# Fitting a minibinder to a STAS domain surface

Let's begin with the surface the binder covers. Our target is a STAS domain-containing protein from Gammaproteobacteria, and the site is a mostly helical face where hydrophobic side chains lie among polar and charged ones.

Here is the target: MTDTITIDCGQRLSIDQAEALFSEAEKSVHHGGEITLDASAVQFCDTAGLQLLLSLQITLEKTGHRIHWHSLSDAVRETAGYLGLSRALHITDNTEH

And here is our starting minibinder, 63 residues in three helices: SLERLQKLFKDLMETVKEIVKEQGPEQRKIMKKATKEFVKKITKLPRFKGVKKVLEEGLKELN

Backbone model:
């Protein structure tokens, strides 16, 4: 299967999700597909969580891929803006203006 | 493997350094503080403790 793999971020995006996120990312990259994140349910997002996502983006870039967002919450959007990482993480949905 | 993780986090710190260069003074201060907190948290996880030296070296270059 070469389809995009969608990862459900759950309700929290923080350092506690590091092992699970990297495990799913390794499966997706090994499979050769794109990774899509569904972050619509994330109610808590801290700066460490965004740095984990930046790590994921760097890994994907090495194989010519990037993070795609199915949906994301205000918590994720606001934290990315706070860190100045929106563009690096390809967060441009309703917020490109 | 540990070597692959070390390379990944070295690349992460280089990317952060490049992002910070493009940021204004207030944004750089925020990003540096957040990065220090990230390094503290991630290196306490068993899978990632082997990248501590790489991340601490990257933090020095950020200042």
């Amino acid at each position: 299967m070469t389809d995009t793999i969608t990862i459900d971020c759950g309700q929290r995006l923080s350092i506690d999700q590091a092992e699970a996120l990297f495990s799913e990312a390794e499966k997706s990259v090994h499979h050769g597909g794109e990774i899509t994140l569904d972050a619509s349910a994330v109610q808590f997002c801290d700066t460490a969580g965004l740095q984990l996502l930046l790590s994921l983006q760097i890994t994907l870039e090495k194989t010519g891929h990037r993070i795609h967002w199915h949906s994301l919450s205000d918590a994720v959007r606001e934290t990315a803006g706070y860190l100045g990482l929106s563009r690096a993480l390809h967060i441009t949905d309703n917020t490109e203006h | 493997s540990l070597e692959r993780l070390q390379k990944l986090f070295k690349d992460l710190m280089e990317t952060v350094k490049e992002i910070v260069k493009e940021q204004g003074p207030e944004q750089r201060k925020i990003m540096k503080k957040a990065t220090k907190e990230f390094v503290k948290k991630i290196t306490k996880l068993p899978r990632f403790k082997g990248v501590k030296k790489v991340l601490e070296e990257g933090l020095k270059e950020l200042n």

Every structure and outcome here comes from prediction, with no affinity measured. A script makes each candidate by placing substitutions in the best design so far, which we'll call the template.

## Contacts along the first two helices

We start with V16→I/I30→F/I42→A. On binder helix 1, V16 grazes target Q51 and L54. On helix 2, I30 rests on target Y82, and I42 on target I15. Introducing these substitutions increases predicted affinity, and the candidate becomes our template.

F30 spreads across target T47, Y82 and L83, while I16 stays marginal. A42 nearly lets go of target I15, which binder L45 picks up. The ring's wider coverage is a plausible explanation, though we can't divide the credit here.

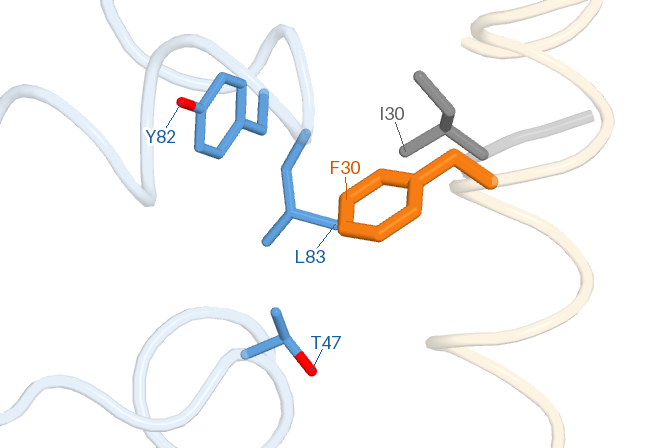
I30→F beside target T47, Y82 and L83, with the old side chain gray, the new one orange and target residues blue. These views use one predicted model apiece and draw its polar contacts as dashes; the discussion ignores those that don't recur across predictions.

Next comes L8→D, replacing a helix 1 leucine that lies against target F22. Once it is made, the modelled interaction is about as strong as in the template, which we keep. The aspartate hydrogen-bonds to target T59 and forms a salt bridge with target K62, so polar contacts may roughly repay the lost hydrophobic one.

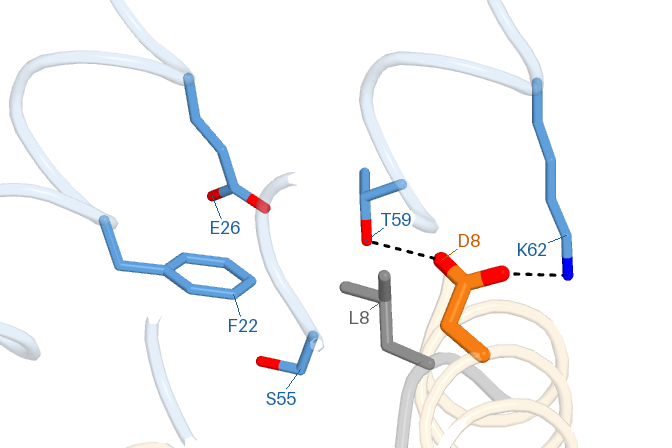
L8→D with target F22, T59 and K62.

Now take K41→Q on helix 2, where the lysine touches target I15 and pairs with target D46. In this model, it appears to leave the binder no better or worse at binding, and the template stands. Glutamine keeps the packing and loses the salt bridge, suggesting that this charge pair contributes little.

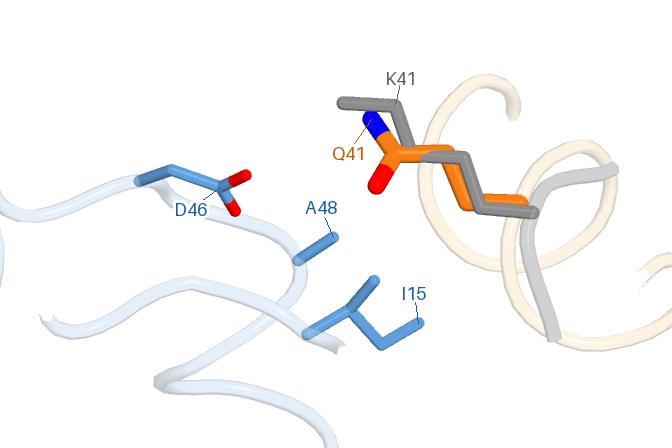
K41→Q with target I15, D46 and A48.

What about F38→P? This helix 2 phenylalanine sits among target I15, A48, Q51 and L52. Introduced into this binder, proline is a major setback for predicted binding. The candidate can't be placed reliably on the target, so we have no new contacts to read. Proline removes the aromatic ring and lacks the backbone NH that a helix uses for hydrogen bonding, so both packing and fold may suffer.

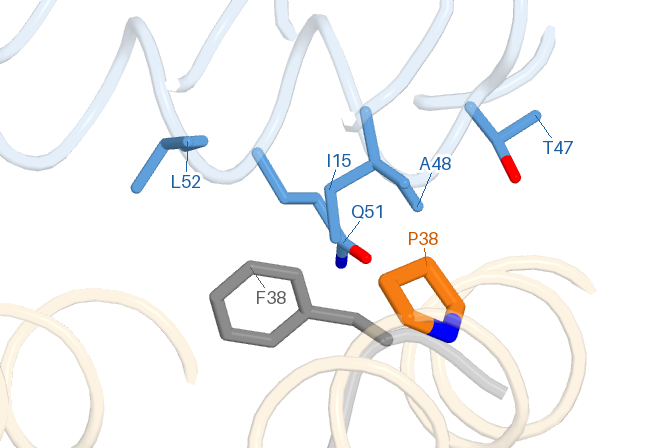
F38→P laid onto the template's pose, with target I15, A48, Q51 and L52.

Our next candidate is F9→A/F30→I/K60→A. F9, on helix 1, touches target L52, F30 covers target T47, Y82 and L83, and K60, on helix 3, has no lasting contact. Introducing the three leaves predicted affinity essentially unchanged, so we keep the template.

Neither alanine holds a contact, and I30 reaches only target Y82. Either the lost packing matters little, or a gain and a loss cancel.

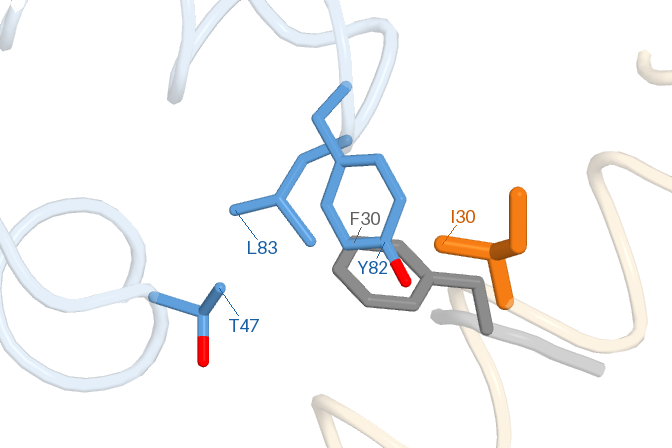
F30→I with target T47, Y82 and L83.

Consider K7→W/L12→V/A34→F. On helix 1, K7 lies near the like charge of target K62, and L12 nestles against target L54, S55 and I58. On helix 2, A34 skims target T47, Q51 and L83. Once these changes are made, the modelled interaction is undermined.

W7 finds no regular partner, V12 keeps the leucine's neighbours, and F34 presses on target T47 and L83. Binder F30 loses target T47, so the two rings may compete, although the shorter valine could also be responsible.

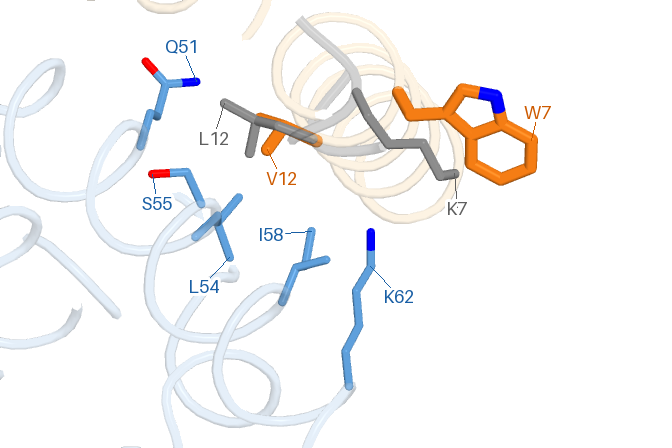
L12→V and K7→W with target L54, S55, I58 and K62.

K10→R changes a helix 1 residue with no persistent target contact. In this model, the binder appears to bind about as well as before, and the template stays. Arginine keeps the charge and finds no partner either, which probably explains why.

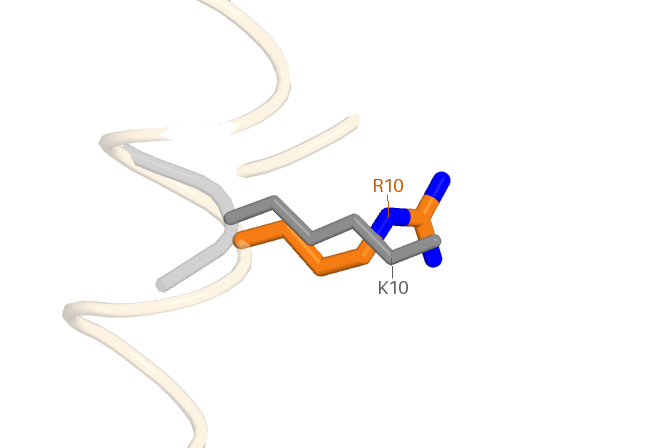
K10→R, with no target residue close enough to draw.

## The binder's loops and the helices beside them

Now we try F9→Q/Q23→W/F30→I. F9 touches target L52, F30 spans target T47, Y82 and L83, and the loop residue Q23 hydrogen-bonds to the backbone of target L83. Introduced together, these substitutions are a setback for predicted binding.

Q9 gains a hydrogen bond to target S55, W23 lies on target G84 without the backbone bond, and I30 retains only target Y82. A looser hold around target L83 may be the cost, but no single substitution is isolated.

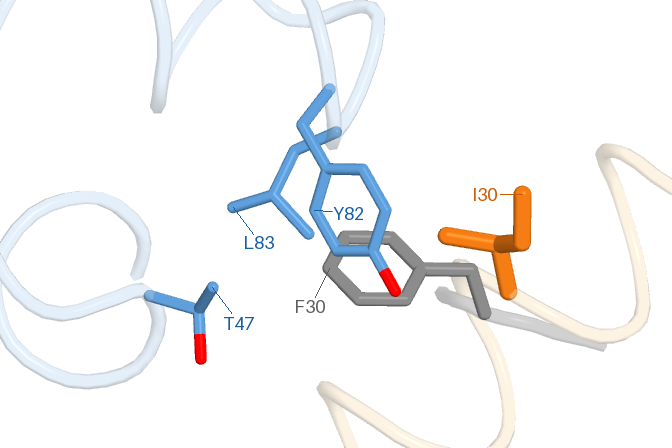
F30→I near target T47, Y82 and L83.

Next is L12→M/Q27→N/F38→M. L12 meets target L54, S55 and I58. Q27, on helix 2, bonds to the backbone of target G81 and Y82, and F38 contacts target I15, A48, Q51 and L52. Introducing this set sharply decreases predicted affinity.

M12 keeps only target S55, M38 keeps only target A48 and Q51, and N27 has no dependable contact. These swaps look conservative, yet asparagine may be too short, and flexible methionine may fill neither space well.

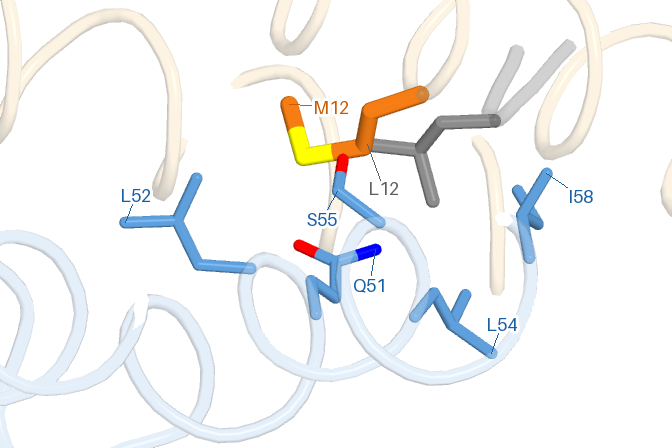
L12→M with target L54, S55 and I58.

Then we have K7→E/Q23→F/R47→L. K7 is near target K62, Q23 bonds to the backbone of target L83, and R47, in the loop after helix 2, forms a salt bridge with target E19. With these changes made, the computed interaction weakens.

E7 hardly reaches target K62, F23 lies against target L83 and G84, and L47 still touches target E19. Hydrophobic contact may be a poor replacement for the two polar links.

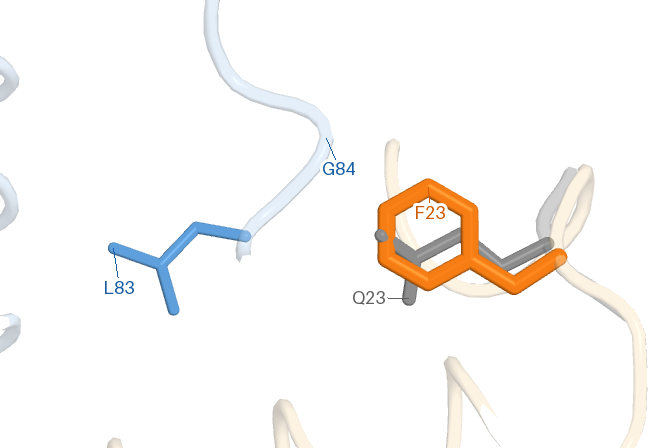
Q23→F with target L83 and G84.

## Helix 1 and the edges of the site

Take L8→F/F9→V/K41→R. L8 touches target F22, F9 touches target L52, and K41 engages target I15 and D46. In this model, the combination appears to leave the binder much worse at binding.

F8 rests on target T59 instead, V9 has no stable contact, and R41 keeps both of the lysine's partners. That points tentatively to the helix 1 pair, though the contacts don't explain so large a drop.

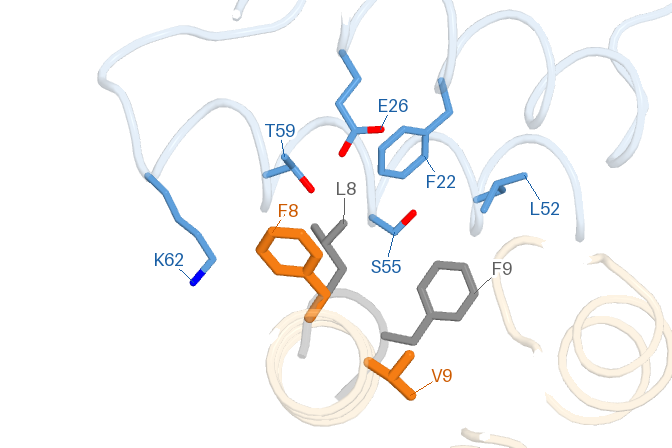
L8→F and F9→V with target F22, L52 and T59.

In R4→K/I16→H/F30→Y, we change a helix 1 arginine paired with target E26, an isoleucine brushing target Q51 and L54, and the ring over target T47, Y82 and L83. In this binder, the set is a step back for predicted binding.

K4 loses the salt bridge, H16 hydrogen-bonds to target Q51, and Y30 gives up target T47. The new hydrogen bond may not cover those losses, since polar groups must shed water to pair up.

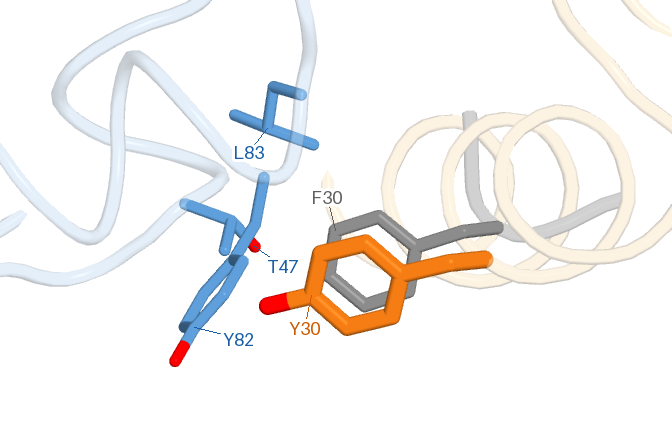
F30→Y with target T47, Y82 and L83.

Now F9→A comes alone, removing the ring that touches target L52. Introducing it increases predicted affinity, and we carry it forward as the template.

A9 holds no target contact, but binder R47 gains packing against target F22 and a hydrogen bond to target S23. Perhaps removing bulk lets the binder settle differently. Glutamine and valine are also smaller than phenylalanine, but they came with other changes, so we can't compare them directly.

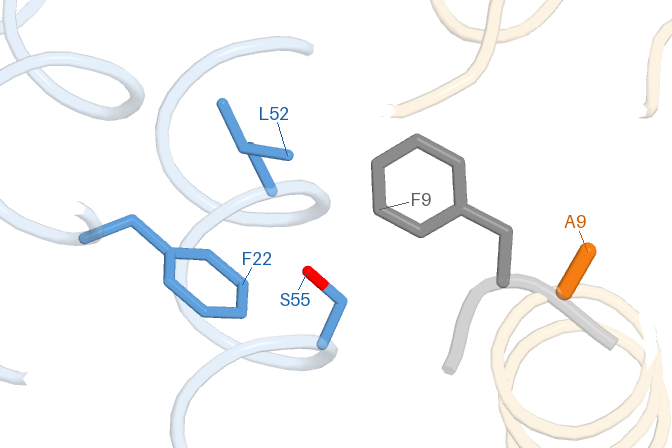
F9→A with target F22, L52 and S55.

On that template we make K7→F/A34→S/R47→H. K7 grazes target K62, and A34 rests on target T47. R47 has salt bridges to target E19 and E26, along with its contacts to target F22 and S23. Once these substitutions are made, the modelled interaction is severely undermined.

F7 has no consistent partner, and S34 only skims the surface. H47 still touches target E19 and F22, bonding to the former through its own backbone, but both salt bridges and the bond to target S23 are gone. A shorter, mostly uncharged histidine probably can't sustain arginine's network, though the other changes may contribute.

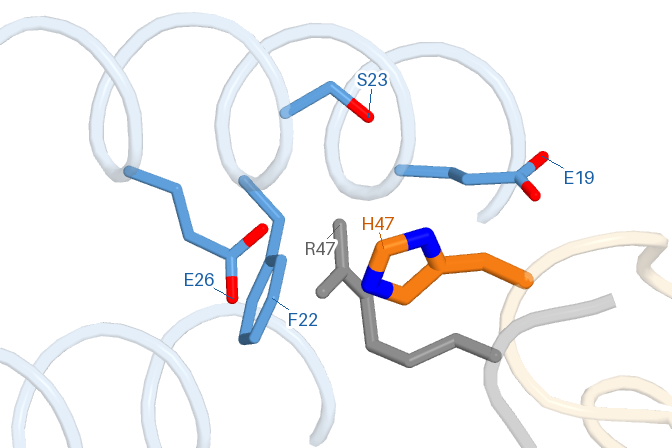
R47→H with target E19, F22, S23 and E26.

Next we have L8→D/E37→D/K53→E. L8 now lies against target S55 and I58, while E37 on helix 2 and K53 on helix 3 have no lasting contacts. In this model, the trio appears to leave the binder better at binding, and it becomes the template.

D8 again hydrogen-bonds to target T59 and pairs with target K62. D37 sits near the like charge of target D46, and E53 stays unengaged. It's tempting to credit D8, but remember that it was neutral alone on an earlier template. The contacts don't settle the cause.

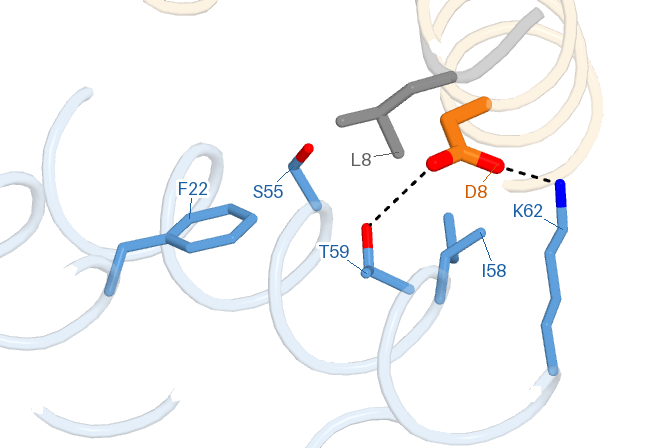
L8→D with target S55, I58, T59 and K62.

## Helix 2 and its neighbours

Consider D8→N/I16→V/M31→Q. D8 engages target T59 and K62, I16 brushes target Q51 and L54, and M31, on helix 2, leans on target L83. Introduced into this binder, the set is roughly neutral for predicted binding, and the template is retained.

N8 loses the salt bridge and hydrogen bond, V16 remains marginal, and Q31 bonds to the backbone of target L83. That new bond may offset a loss, or the aspartate's contacts may be worth little.

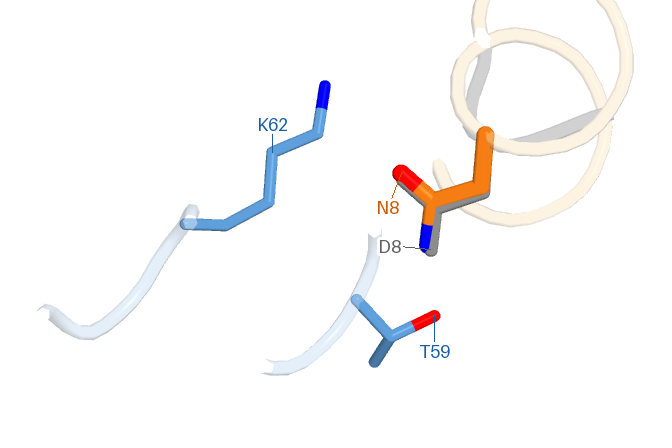
D8→N with target T59 and K62.

Here is F30→I by itself, replacing the ring that covers target T47, Y82 and L83. Introducing it decreases predicted affinity. Isoleucine reaches only target Y82, supporting the idea that the ring's breadth matters. It also suggests why F9→A/F30→I/K60→A came out level: a helpful substitution may have masked a harmful one.

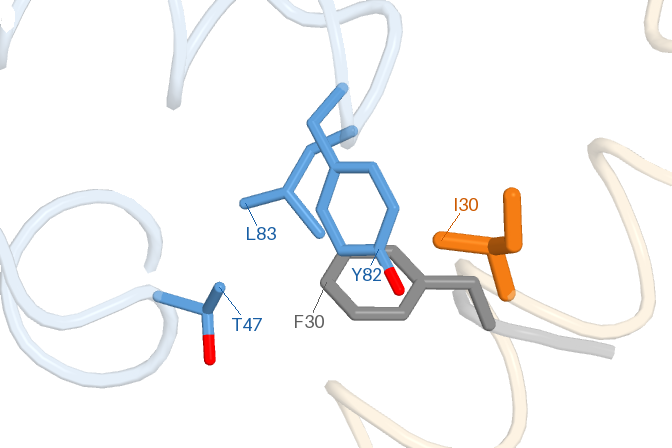
F30→I beside target T47, Y82 and L83.

Now take F30→I/T35→Q/L45→Y. F30 covers that same patch, T35 on helix 2 hydrogen-bonds to target Q51, and the loop residue L45 touches target I15. Once these are made, the computed interaction is greatly weakened.

I30 again keeps only target Y82, and Q35 loses the hydrogen bond. Y45 spreads over target I15, D16 and E19, hydrogen-bonding to the aspartate. Those added loop contacts apparently can't make up for the losses on helix 2, and tyrosine may carry a cost of its own.

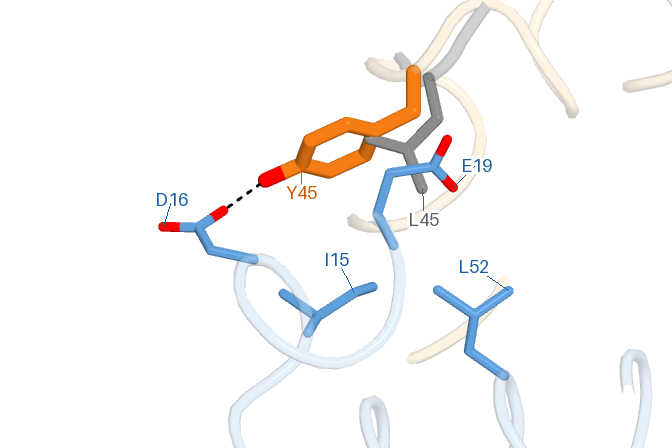
L45→Y with target I15, D16 and E19.

## The whole interface

Our best design carries L8→D/F9→A/V16→I/I30→F/E37→D/I42→A/K53→E. It is predicted to bind far better than the start, and its interface is modelled with confidence.

Here is its sequence: SLERLQKDAKDLMETIKEIVKEQGPEQRKFMKKATKDFVKKATKLPRFKGVKEVLEEGLKELN

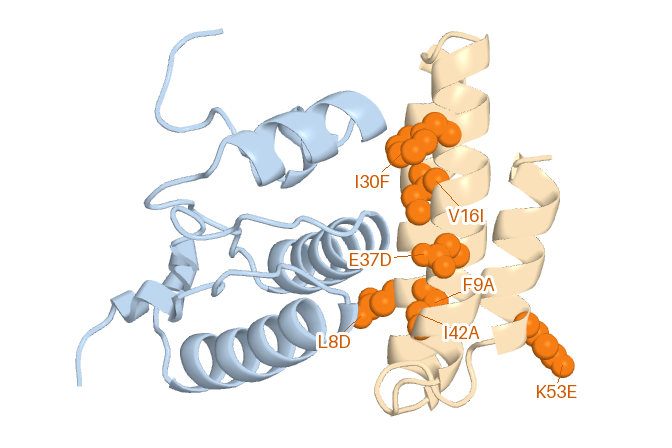
The final complex, with the target pale blue, the binder pale orange and side chains that differ from the start as orange spheres.

So what does this target want? The predictions favor two phenylalanines on binder helix 2: F30 across target T47, Y82 and L83, and F38 among target I15, A48, Q51 and L52. They also favor a small alanine over phenylalanine at binder position 9, even though that gives up a contact.

With less certainty, because the evidence comes from combined substitutions, they favor leucine at binder position 12, glutamines at 23 and 27 to reach the target backbone, threonine at 35 to bond with target Q51, and arginine at 47 to pair with target E19 and E26. Binder positions 8, 10 and 41 each tolerate a single swap, and aspartate at 8 suits target T59 and K62 without being clearly necessary.

The predictions argue against proline at binder position 38, against shrinking F30, and, more tentatively, against trading the polar links at binder positions 23 and 47 for hydrophobic contact.